Substitutions in a nanobody against a DUF86 domain-containing protein

The starting design is a nanobody that sits against helices and a short loop of its target, a DUF86 domain-containing protein, using both framework residues and its three binding loops, the CDRs. All structures and binding effects here are computed, not measured in a laboratory.

Target sequence: MSKKGREITDYLNDILGSINDVKEFVSGMTYDAFAADKKTVNAVIRSLEVLGEATKHVPASFRNRHPNIPWNKMAGMRDVLIHDYMGVDLKTVWKVAQERLPEIKPLVEGVVSEKGNE

Starting nanobody sequence: QVQLVESGGGLVQAGASLRLSCAASGSISEEDILLIGWYRQAPGKQRELVAAIIPRPPSLNYADSVKGRFTISRDRAKNMVYLQMNSLKPEDTAVYYCNFLTPDSWDADDSWGQGTQVTVSS

Numbering runs sequentially along each chain and follows no antibody scheme. The binder's framework meets target W94, Q98 and E103. CDR1 touches target N68, CDR2 reaches N68, P106 and L107, and CDR3 lies against P70, K73, K95, R100, E103 and I104. Each candidate is compared with the parent sequence, the best design so far. Substitutions are always in the binder.

The first candidate changes L to F at position 101, in CDR3, where the leucine packs against target E103. Is this a predicted upgrade? Yes, an upgrade. The phenylalanine keeps that contact and adds target I104, while binder S105 gains a backbone hydrogen bond to target R100. The broader ring probably covers hydrophobic surface that leucine leaves open. This candidate becomes the parent sequence.

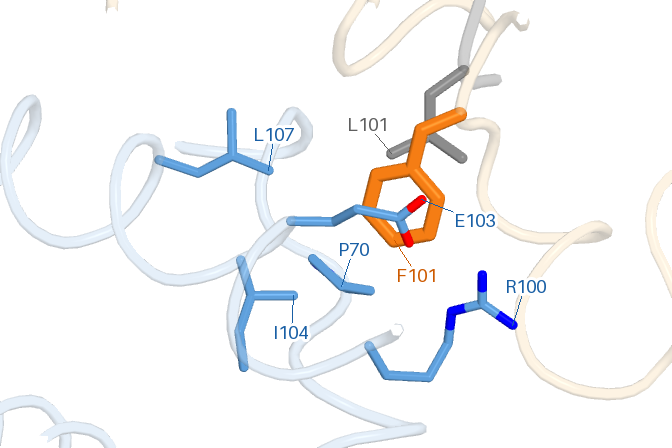
L to F at position 101 near target E103 and I104, with the old side chain gray, the new one orange and target residues blue. Dashes in these pictures mark polar contacts in a single prediction; the description keeps to bonds found in a majority of the models.

Next come F to L at position 101 and A to P at position 108, both in CDR3. The phenylalanine rests on target E103 and I104, and the alanine grazes target K95. Does the pair do anything to predicted binding? Yes, it weakens it greatly. Although the proline makes a backbone hydrogen bond to target K95, the leucine loses I104 and binder S105 loses its bond to target R100. Undoing the earlier gain probably hurts, and proline may constrain the loop too.

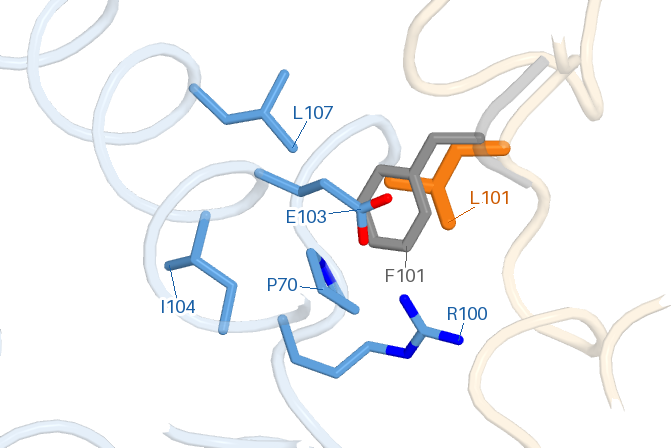
F to L at position 101, near target E103 and I104.

Another candidate pairs F to L at position 101 with P to W at position 103, where the CDR3 proline only brushes target K73. Does this compromise predicted binding? Yes, severely. No reliable bound arrangement emerges, so contacts cannot explain the result. Trading a rigid proline for a bulky tryptophan may disturb the loop, on top of the lost phenylalanine.

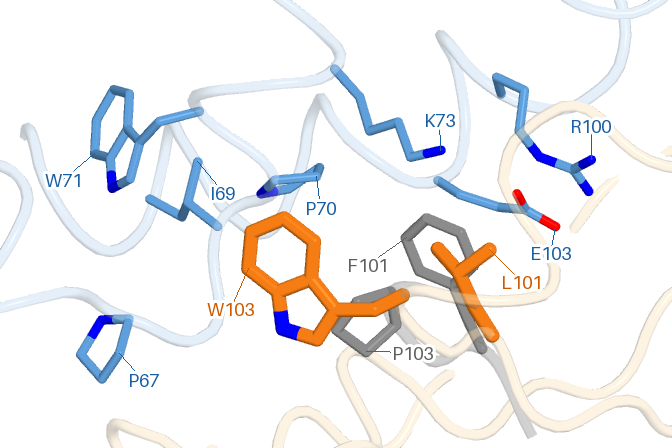
F to L at position 101 and P to W at position 103, near target P70, K73 and E103.

In CDR2, take I to S at position 54 and N to P at position 61. The isoleucine lies against target P106 and L107, and the asparagine against P106. Is the pair expected to enhance or reduce affinity? It is expected to reduce it sharply. The proline still touches target P106, but the serine exchanges hydrophobic packing for a hydrogen bond to target N68. That may be a poor trade, though proline could also strain the backbone.

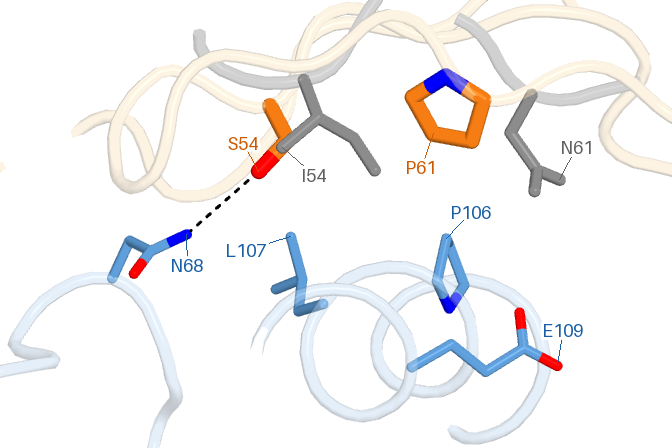
I to S at position 54 and N to P at position 61, near target N68, P106 and L107.

Now consider L to Y at position 34, in CDR1, with W to D at position 106, in CDR3. The leucine touches target N68 and P70, and the tryptophan spreads over target P70, K73, M77, R100 and I104. Does the target get a stronger predicted partner? Yes, a stronger one. The tyrosine adds target I69, while the aspartate scarcely reaches R100. Binder F101 now extends to target P70 and K73, and binder Q46 hydrogen-bonds to target W94, although binder D107 loses its salt bridge to K73. Removing the tryptophan may let F101 settle in, but this candidate cannot apportion the credit. Both substitutions join the parent sequence.

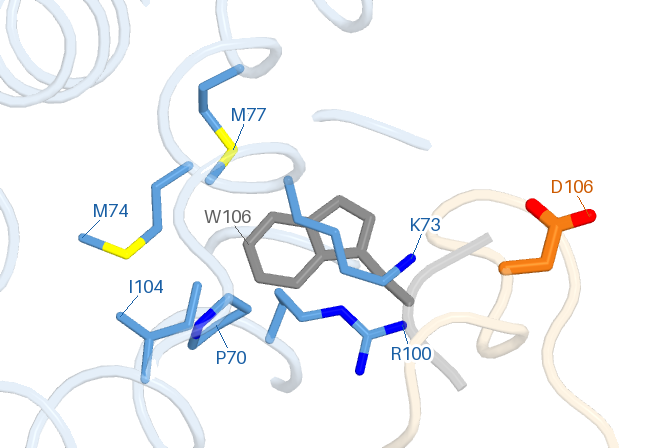
W to D at position 106, near target P70, K73, M77, R100 and I104.

The next pair is Y to W at position 34 and F to W at position 101. The tyrosine covers target N68, I69 and P70, and the phenylalanine now touches target P70, K73, R100, E103, I104 and L107. Does this variant weaken or strengthen the modelled association? It weakens it greatly. W34 loses target I69, W101 loses target K73, and binder Q46 leaves target W94. New salt bridges from binder D106 to target K73 and R100 do not compensate. One or both larger rings may fit poorly.

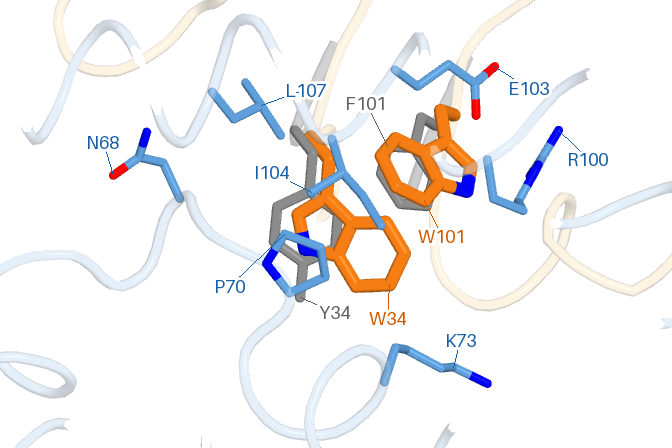
Y to W at position 34 and F to W at position 101, near target N68, P70, K73 and I104.

Take D to Y at position 106 alone, where the aspartate just grazes target R100. Is this a predicted upgrade? No, a large downgrade. The tyrosine packs against target P70, K73 and R100, and binder D107 regains its salt bridge to K73. However, binder F101 and P103 lose their contacts with target K73, and binder Q46 its hydrogen bond to W94. A ring here seems to compete with F101 for the same surface.

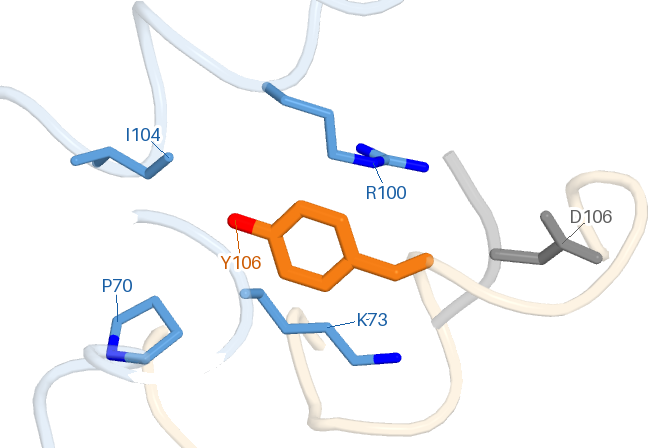
D to Y at position 106, near target P70, K73 and R100.

Consider Y to G at position 34 with F to L at position 101, replacing the rings that meet at target P70. Does the pair do anything to predicted binding? Yes, it weakens it greatly. The glycine hardly touches target N68 and L107, the leucine keeps only target E103, and the binder shifts, breaking the salt bridge from its R47 to target E99. The rings probably hold the nanobody in position.

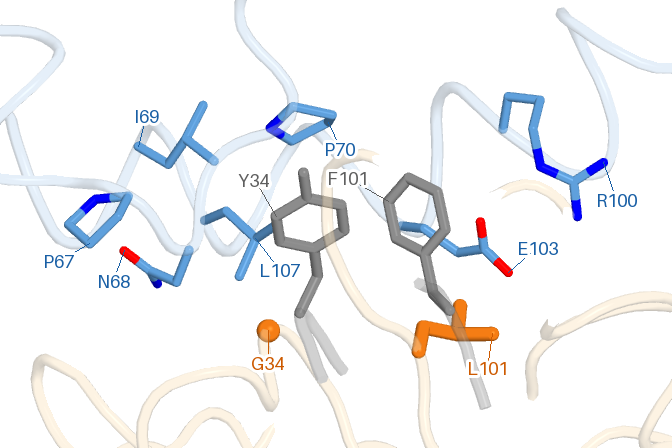
Y to G at position 34 and F to L at position 101, near target N68, P70 and E103.

On its own, Y to L at position 34 replaces the ring lying along target N68, I69 and P70. Does it compromise predicted binding? Yes, it does. The leucine keeps target N68 and P70 and picks up L107, but loses I69. This isolates a benefit from tyrosine, whose flat ring probably follows the target loop better.

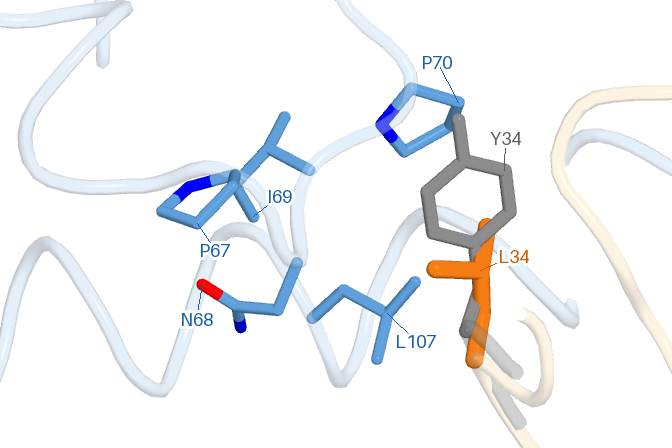
Y to L at position 34, near target N68, I69, P70 and L107.

Next are F to M at position 101 and A to P at position 108. The phenylalanine spans the surface from target P70 to L107, and the alanine now touches target T92. Is the pair expected to enhance or reduce affinity? It is expected to reduce it sharply. The methionine holds only target E103, and the proline moves to target K95. Salt bridges from binder R47 to target E99 and binder D107 to target R100 disappear. A flexible chain seems a poor replacement for the ring, though the proline may share the blame.

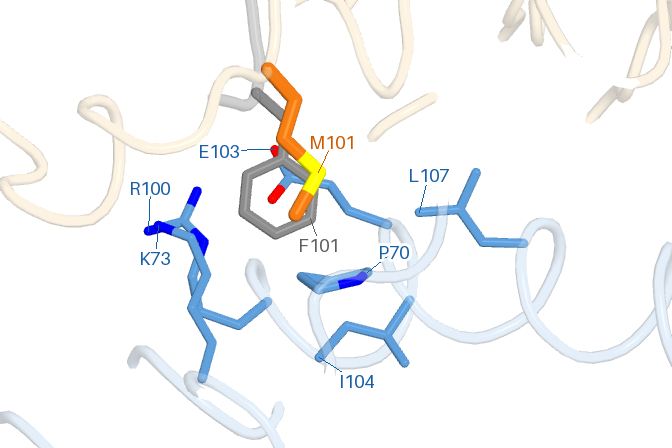
F to M at position 101, near target P70, E103, I104 and L107.

Another candidate combines Y to L at position 34 with P to E at position 103. The tyrosine lines target N68 to P70, and the proline's backbone hydrogen-bonds to target K73. Does the target get a stronger predicted partner? No, a weaker one. The leucine again loses target I69, and the glutamate only skims P70 and K73, forming no salt bridge. Leucine alone also sets the design back, so the glutamate's own effect is unclear.

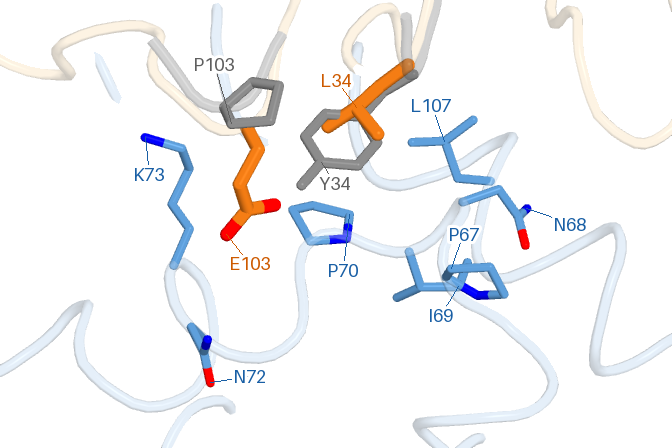
Y to L at position 34 and P to E at position 103, near target I69, P70 and K73.

Now take R to N at position 56, in CDR2, and A to Y at position 108. The arginine has a backbone hydrogen bond to target N68, and the alanine rests on target T92. Does this variant weaken or strengthen the modelled association? It weakens it greatly. The asparagine preserves the backbone bond, and the tyrosine packs against and hydrogen-bonds to target R100. Yet binder L49 leaves target E103, and binder F101 leaves target K73. The added bulk may pry these contacts apart, though losing the arginine could matter too.

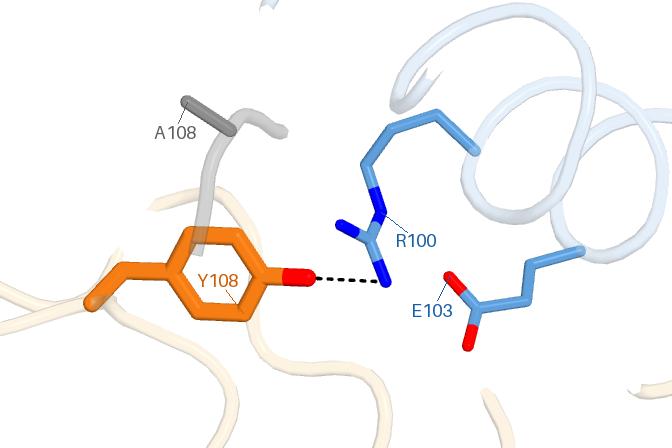
A to Y at position 108 near target R100 and E103, with the old binder laid onto the new pose.

With D to N at position 106, the side chain that brushes target R100 loses its charge. Is this a predicted upgrade? No, more of a sidegrade. The asparagine makes the same faint contact, and binder D110 comes near the like-charged target E99. Modest size appears to matter more here than charge. The parent sequence keeps its aspartate.

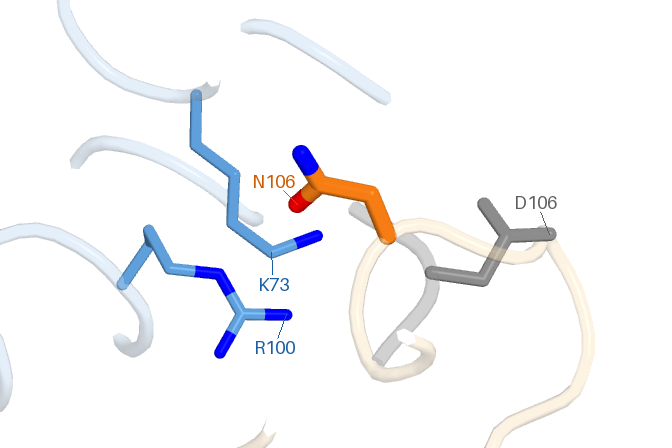
D to N at position 106, near target K73 and R100.

Consider Y to K at position 34 with P to G at position 57, in CDR2. The tyrosine covers target N68 to P70, and the proline lightly touches N68. Does the pair do anything to predicted binding? Yes, it weakens it greatly. The lysine touches target N68 and hydrogen-bonds to the backbone of P67, while the glycine makes no lasting contact. The binder shifts, and its F101 loses target P70 and K73. Both the missing ring and a looser CDR2 may contribute.

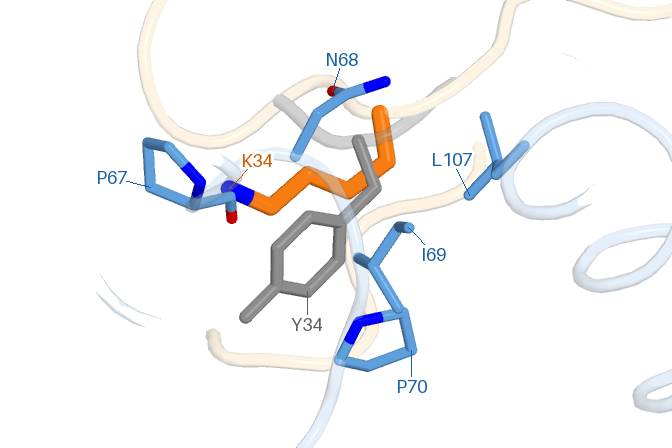
Y to K at position 34, near target P67, N68, I69 and P70.

In CDR3, take S to R at position 105 and D to Y at position 106. The serine has a backbone hydrogen bond to target K73, and the aspartate grazes target R100. Does this compromise predicted binding? Yes, it does. The arginine forms a salt bridge with target E103 but sits near the positive target R100. The tyrosine again occupies target P70 and K73, which binder F101 loses. The setback is smaller than with tyrosine alone, so the arginine may partly compensate.

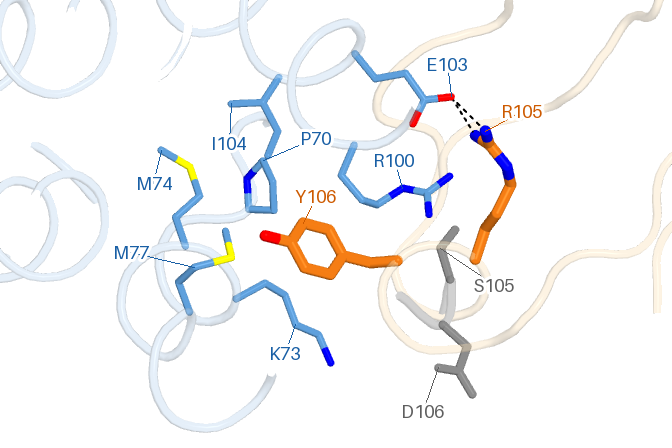
S to R at position 105 and D to Y at position 106, near target P70, K73, R100 and E103.

Also in CDR3 are P to I at position 103 and D to M at position 110. The proline's backbone bonds to target K73, and the aspartate forms a salt bridge with target R100. Is the pair expected to enhance or reduce affinity? It is expected to reduce it sharply. The binder has no dependable placement, leaving no new contacts to examine. Lost loop rigidity, lost charge pairing or both could be responsible.

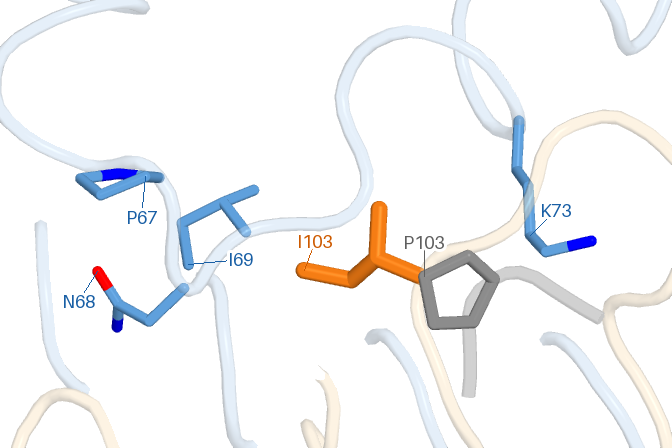
P to I at position 103 near target I69 and K73, with the variant laid onto the earlier design's pose.

Take L to H at position 35, in CDR1, where the leucine packs against target E103. Does the target get a stronger predicted partner? No, a much weaker one. The complex cannot be modelled with confidence, so contacts offer no explanation. A polar ring may disrupt packing at the interface or within the nanobody itself.

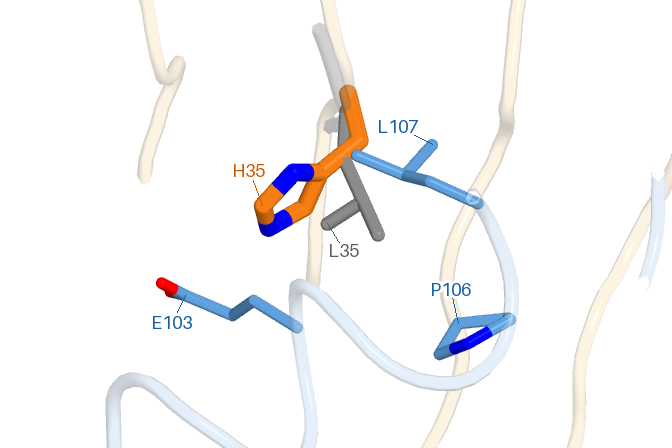
L to H at position 35 near target E103, P106 and L107, with the variant laid onto the earlier design's pose.

The best design overall carries L to Y at position 34, L to F at position 101 and W to D at position 106. It is predicted to bind far better than the start, with a confidently modelled interface.

Final nanobody sequence: QVQLVESGGGLVQAGASLRLSCAASGSISEEDIYLIGWYRQAPGKQRELVAAIIPRPPSLNYADSVKGRFTISRDRAKNMVYLQMNSLKPEDTAVYYCNFFTPDSDDADDSWGQGTQVTVSS

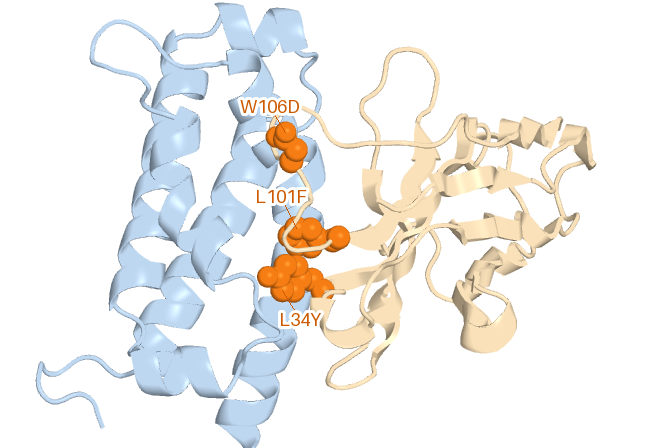
The whole final complex, with the target pale blue, the binder pale orange and side chains that differ from the start as orange spheres.

Against this target, the predictions favor a tyrosine at binder position 34 along the target's N68 to P70 loop, and a phenylalanine at 101 reaching across target P70, I104 and L107. They favor leucine over histidine at binder position 35, and a modest polar residue at 106, either aspartate or asparagine, which seems to leave room for F101.

Around this core, binder Y39 and L49 meet target E103, Q46 meets W94, R47 pairs with E99, and D107 and D110 pair with R100. The predictions also lean toward keeping a hydrophobic I54, the proline at 103 and a small A108, though these are changed only alongside other substitutions. They disfavor shrinking both rings or enlarging both to tryptophan, placing an aromatic residue at 106, and adding hydrogen bonds or salt bridges at the expense of the central packing.